Q: What surface of the target does the binder cover?

A: The target is the bacterial cytochrome C biogenesis protein CcdA. The binder, a nanobody, covers strands bearing aromatic and charged side chains, along with neighbouring loops. All structures and outcomes here are computed rather than measured, and may be mistaken.

Q: The target sequence is: MARGFLIIFVTAASEQEAAAIGKALVEEGLAACANIIPAIRSIYRWKGAVWDEGESLIIIKSREDLFEQVRSRVKELHSYEVPEITAVKLEQGDPAYLQWIETVTAKGD

The starting nanobody is: QVQLVESGGGLVQAGGSLRLSCAASGSLKKNSPWGWYRQAPGKQRELVAAIARAGSTNYADSVKGRFTLSRDNAKNTVYLQMNSLKPEDTAVYYCNVGWYYDYWGQGTQVTVSS

The two are predicted to dock like this:
Amino acid sequence: MARGFLIIFVTAASEQEAAAIGKALVEEGLAACANIIPAIRSIYRWKGAVWDEGESLIIIKSREDLFEQVRSRVKELHSYEVPEITAVKLEQGDPAYLQWIETVTAKGD
Amino acid sequence: QVQLVESGGGLVQAGGSLRLSCAASGSLKKNSPWGWYRQAPGKQRELVAAIARAGSTNYADSVKGRFTLSRDNAKNTVYLQMNSLKPEDTAVYYCNVGWYYDYWGQGTQVTVSS
Repeated sequence: MARGFLIIFVTAASEQEAAAIGKALVEEGLAACANIIPAIRSIYRWKGAVWDEGESLIIIKSREDLFEQVRSRVKELHSYEVPEITAVKLEQGDPAYLQWIETVTAKGD
Repeated sequence: QVQLVESGGGLVQAGGSLRLSCAASGSLKKNSPWGWYRQAPGKQRELVAAIARAGSTNYADSVKGRFTLSRDNAKNTVYLQMNSLKPEDTAVYYCNVGWYYDYWGQGTQVTVSS
């Protein structure tokens, strides 16, 4: 398999938002899987203060060549002006699992 | 792109209350963060109250227990309920919205008399 794969991280304001985004991506063939971590603590600096905010996390598995379509679709669905959408390249994985990702995602252009 | 309209300022006696409103027009995401700032003559602008994207709030120590920030996402509006006002609360109060791009109101004067 010469195609690259990504793990894409997206934070969301709530579990309900995370689930809605994850479901849309999977239904539309933009992701093979979206794991939802319903509660995370986001500690960050903003406007001169350190915040500690409850959020949810989506862990998306998809092909590397779908990243821009995933990013664009997440931005359409997301309630944030600038959502966290970051990715790491998957260096290794079980071959059957990687083949499954290929099989269940939309063909790229 | 986004314009803010502030209201509710004025003159009030110490111990009184005011409710500031800030309504946004234009394209605004549902969970945009908001803030209220104030600036007294000869002083730096300071954060009074803010609400982050997922709903967490933060208040300056000088106003905790007296001021309450609330948000109405359906109306793209935030409010600052100011109770037990003191002369030291006298300032121009500014509304702010946005994460990456900051949009600011023109300010509304709050004057608290002794």

Numbering sequentially along each chain, without an antibody scheme, where do the binding loops sit?

A: CDR1 lies along the target's H78 to E81 loop, CDR2 covers target W51 and E53, and CDR3 reaches target Y44, W46, K47, E81 and V82.

Q: Binder K29 in CDR1 hydrogen-bonds to the backbone of target K75 and H78 and rests against S79, Y80 and E81. In CDR3, N96 hydrogen-bonds to target K47. Does K29L+N96Y raise, lower or preserve binding?

A: It is predicted to lower it. L29 touches only target E81, and Y96 leans on target W46. The lost hydrogen bonds probably outweigh the new packing.

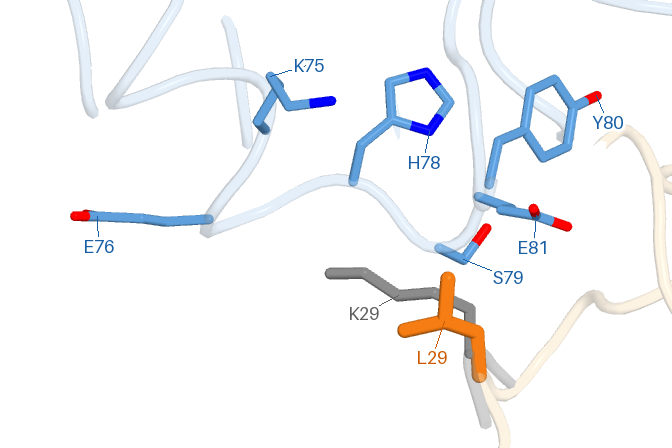
K29L beside target K75, H78 and E81, with the old side chain gray, the new one orange and target residues blue. The close-ups each come from a single predicted structure, whose polar contacts are dashed; the text follows the consensus of the predictions, so the two can differ.

Q: In CDR2, A54 touches target A13 and E53, with a backbone hydrogen bond to E53. CDR3's G98 grazes target W46, K47 and E81. With A54H+G98Y, is binding tightened or loosened?

A: Greatly loosened, by the look of the prediction. No reliable pose emerges, so contacts cannot explain it, though either large ring might crowd the interface.

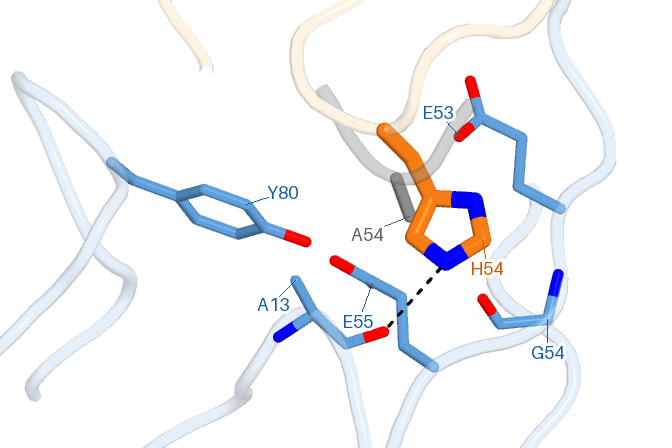
A54H near target A13, E53 and Y80.

Q: CDR2's A52 rests on target W51, and A54 on target A13 and E53. What would you anticipate from A52G+A54V?

A: Essentially no change in predicted binding, so the starting design remains the parent. G52 only brushes the target, while V54 adds target Y80 but loses the backbone bond to E53. Gains and losses may cancel.

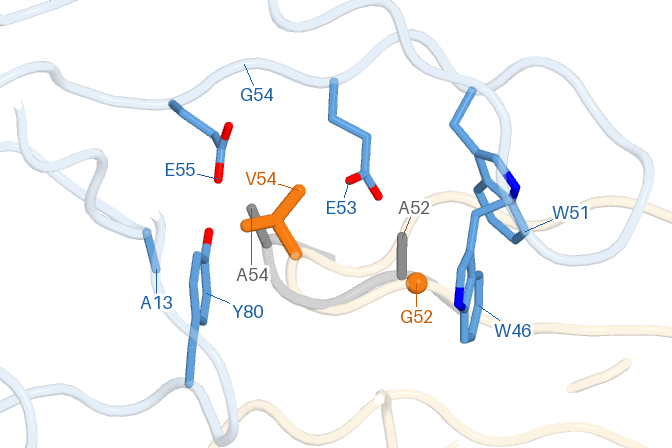
A52G+A54V with target A13, W51, E53 and Y80.

Q: Back in CDR3, N96 bonds to target K47 and G98 skims the surface. Does N96D+G98L raise, lower or preserve binding?

A: It lowers predicted binding. Both new residues scarcely reach target K47, so the aspartate forms no salt bridge. Binder W99 and Y101 lose their backbone bonds to target E81, suggesting that the loop shifts.

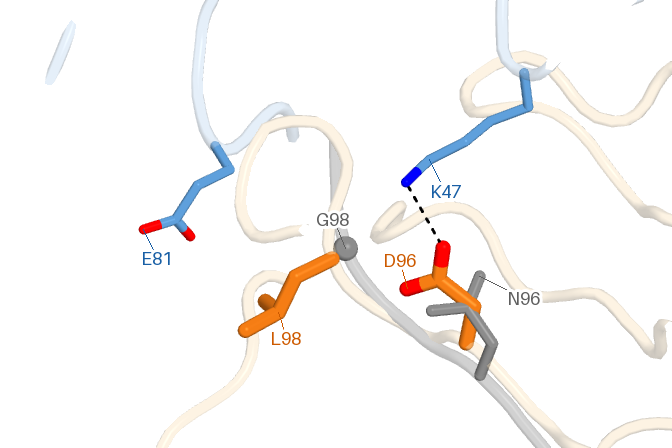
N96D+G98L near target K47 and E81.

Q: CDR1's N31 hydrogen-bonds to target S79 through both backbone and side chain, and touches Y80. CDR2's N58 lies against target W51. Does N31Y+N58Y tighten or loosen binding?

A: It loosens it, as modelled. Y58 still meets target W51, and Y31 reaches target A13 but loses the side-chain bond to S79. That loss may matter more than gains elsewhere, including a salt bridge from binder R53 to target E55.

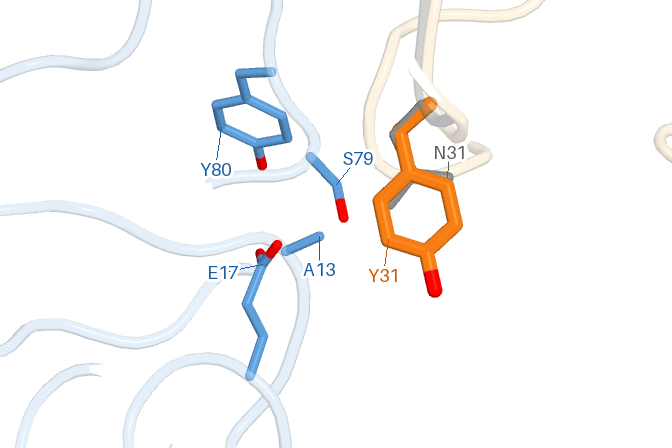
N31Y beside target A13, S79 and Y80.

Q: Binder K29 holds the target backbone at K75 and H78, while CDR3's Y101 bonds through its backbone to target E81. What would you expect of K29T+Y101H?

A: A predicted decline. T29 touches only target Y80, H101 hardly meets target E81, and binder N96 lets go of target K47. Threonine is probably too short to replace lysine's bonds.

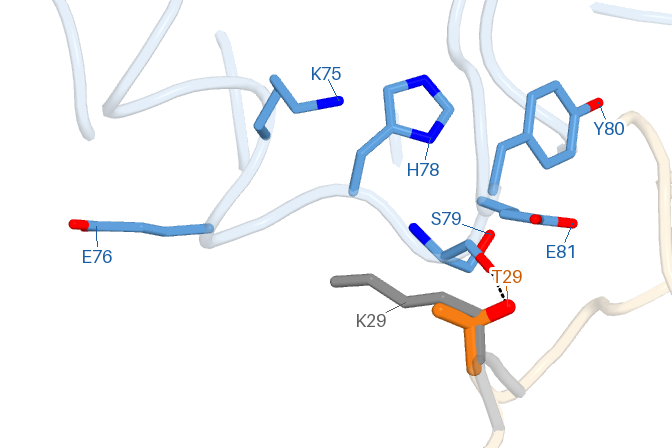
K29T with target K75, H78 and Y80.

Q: Binder A54 sits against target A13 and E53. CDR3's W99 contacts target Y44, W46 and V82, with a backbone bond to E81. Does A54V+W99F raise, lower or preserve binding?

A: It raises predicted binding, and this design becomes the parent. V54 adds target Y80, while F99 keeps target Y44 and W46 and moves its backbone bond to W46. Binder framework residues Y37 and L47 now engage target K47, though CDR2 loses some hydrogen bonds. The smaller ring may let the nanobody settle differently, but neither mutation is tested alone.

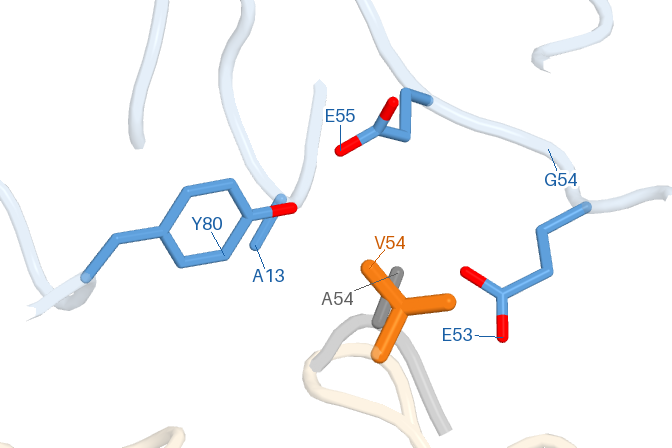
A54V beside target A13, E53 and Y80.

Q: In CDR1, K29 bonds to the target backbone and P33 rests on target W46. With K29W+P33F, is binding tightened or loosened?

A: Sharply loosened, in the prediction. F33 meets target Y44, W46 and W51, but W29 finds no stable contact and the framework leaves target K47. Extra aromatic packing apparently cannot repay those losses.

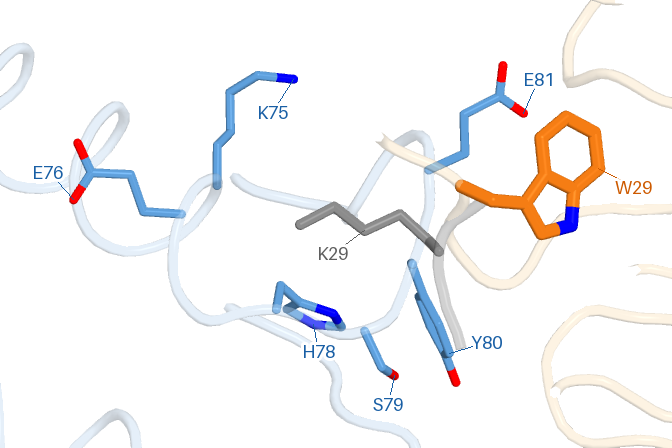
K29W with target K75, H78, S79 and E81.

Q: CDR3's Y100 and Y101 both lie against target V82 in this parent. What would you anticipate from Y100V+Y101N?

A: A predicted improvement, so both mutations join the parent. V100 still touches target V82, N101 grazes target E81, and binder R53 regains a hydrogen bond to the backbone of target V82. Trimming the rings may make room around this target loop.

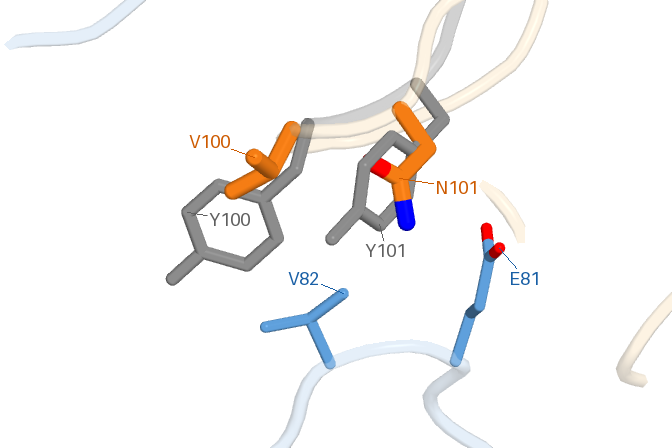
Y100V+Y101N beside target E81 and V82.

Q: Binder K29 now bonds to the backbone of target K75, E76 and H78, while CDR2's T57 brushes target W51. Does K29H+T57L raise, lower or preserve binding?

A: It lowers computed binding. L57 stays peripheral, and H29 keeps the packing on target S79 to E81 without the hydrogen bonds. Lysine's long, positive side chain probably suits the backbone carbonyls at the end of the target's helix.

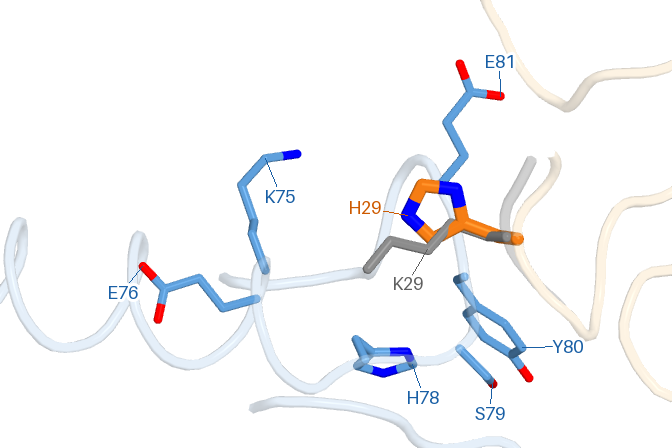
K29H near target K75, E76 and H78.

Q: CDR2's A50 touches target W51, and CDR3's Y103 just reaches target E81. Does A50K+Y103H tighten or loosen binding?

A: It is predicted to loosen it greatly. H103 has no lasting contact, and K50 lies against target W51 and K47. Binder Y37, L47 and N96 all lose target K47, perhaps because the added positive charge displaces it.

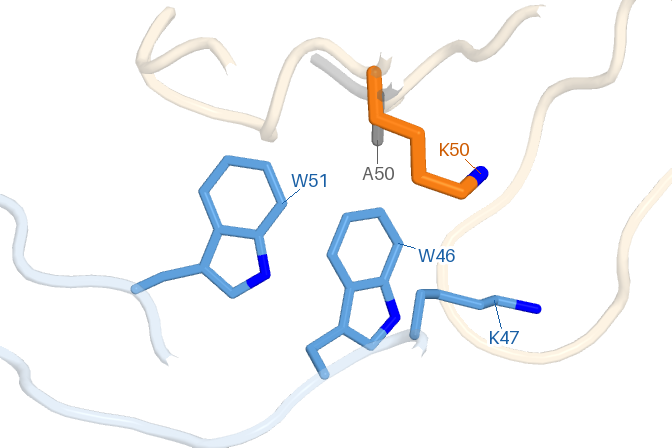
A50K with target W46, K47 and W51.

Q: Binder N31 bonds to target S79, and V54 contacts target A13, E53 and Y80. What would you expect from N31R+V54A?

A: A large predicted decline. R31 reaches target A13 but loses the side-chain bond to S79. A54 trades target Y80 for a backbone bond to E53, and the framework leaves target K47. Any of these losses could contribute.

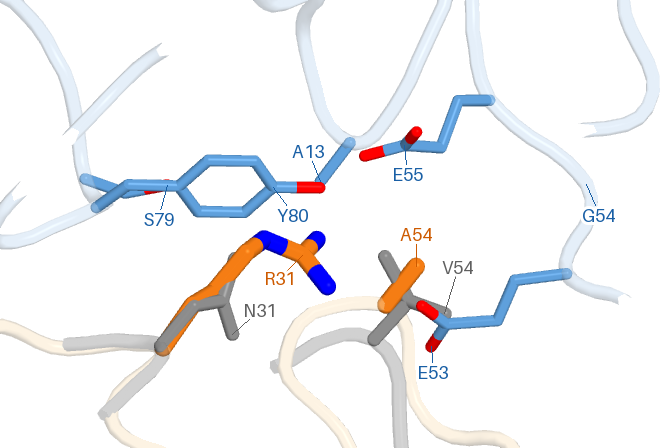
N31R+V54A beside target A13, E53, S79 and Y80.

Q: From those same parent contacts, does N31G+V54A raise, lower or preserve binding?

A: It lowers predicted binding, though less severely. G31 keeps only the backbone bond to target S79, and A54 again misses target Y80. This round differs from the previous one only at position 31, so arginine's bulk or charge seems costlier than having no side chain.

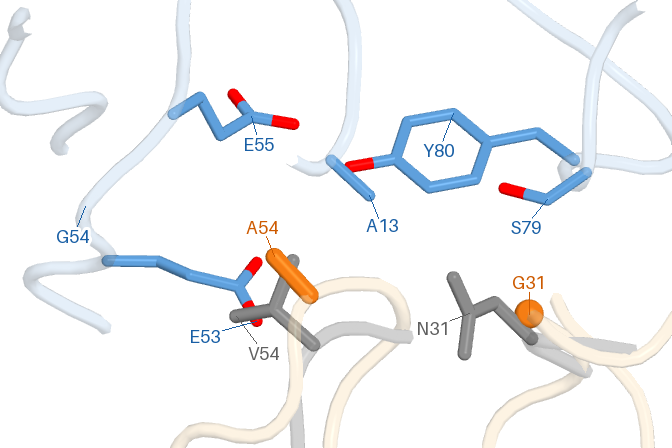
N31G+V54A beside target A13, E53, S79 and Y80.

Q: Binder P33 rests on target W46, and G98 skims target W46 and E81. With P33Y+G98H, is binding tightened or loosened?

A: Much loosened, as modelled. Y33 hydrogen-bonds to target Y44, and H98 presses against target W46 and K47. However, binder F99 loses target Y44, and binder L47 and N96 lose target K47. The new rings seem to compete with existing contacts.

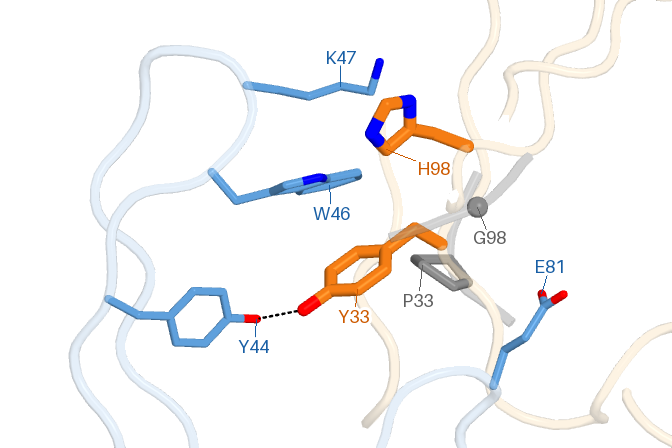
P33Y+G98H with target Y44, W46, K47 and E81.

Q: CDR1's K30 touches target S79, and N101 in CDR3 grazes target E81. What would you anticipate from K30S+N101Y?

A: Essentially no predicted change, and the parent stays. S30 makes only faint contact with target S79, while Y101 regains target V82. Both positions may be tolerant, or the effects may offset each other.

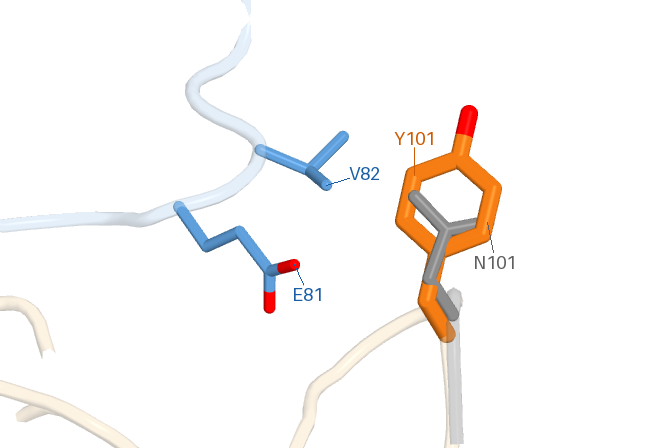
N101Y near target E81 and V82.

Q: Binder A50 and A52 both sit on target W51. Does A50I+A52M raise, lower or preserve binding?

A: It is expected to lower it. Both new residues add target W46, and M52 also reaches target Y44 and E53. Yet binder F99 loses target Y44 and binder L47 loses target K47, suggesting that the extra bulk displaces useful packing.

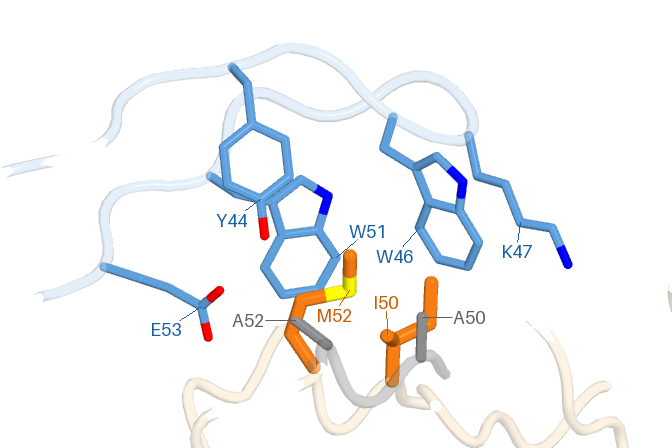
A50I+A52M with target Y44, W46, K47, W51 and E53.

Q: Binder N31 bonds to target S79 and touches Y80, while binder T57 brushes target W51. Does N31L+T57I tighten or loosen binding?

A: It loosens predicted binding a great deal. I57 remains marginal. L31 makes backbone bonds to target S79 and E81, but its side chain cannot hydrogen-bond. Binder K30 takes over K29's bonds to the target backbone, which suggests an unfavorable rearrangement of CDR1.

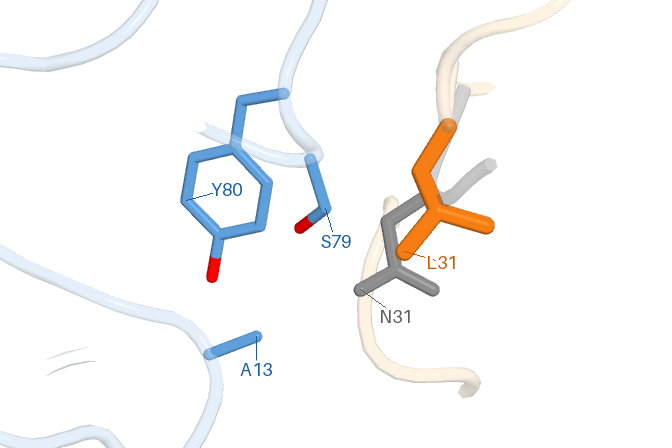
N31L beside target A13, S79 and Y80.

Q: Which design comes out best overall?

A: The one carrying A54V+W99F+Y100V+Y101N. Its predicted binding is far better than the starting design's, with moderate confidence in the modelled interface.

Its sequence is: QVQLVESGGGLVQAGGSLRLSCAASGSLKKNSPWGWYRQAPGKQRELVAAIARVGSTNYADSVKGRFTLSRDNAKNTVYLQMNSLKPEDTAVYYCNVGFVNDYWGQGTQVTVSS

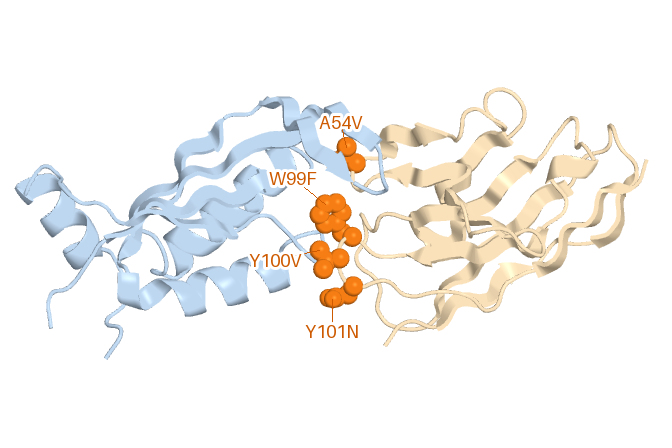
The whole final complex, with the target pale blue, the binder pale orange and side chains that differ from the start as orange spheres.

Q: What does this target want from a binder?

A: The mutations come in pairs, so individual preferences are inferences. In CDR1, the predictions favor a long, positive K29 reaching the target backbone at K75, E76 and H78, and a small, polar N31 bonding to target S79.

Over target Y44, W46 and W51, they favor compact binder residues at 33, 50, 52 and 98, with phenylalanine at 99. Modest hydrophobic side chains suit binder position 54, against target A13 and Y80, and position 100, against target V82. Target K47 is best left accessible to binder Y37, L47 and N96.

The predictions argue against replacing binder K29 or N31, placing a positive charge beside target K47, or crowding the aromatic patch with bulky side chains, whose new contacts tend to cost existing ones.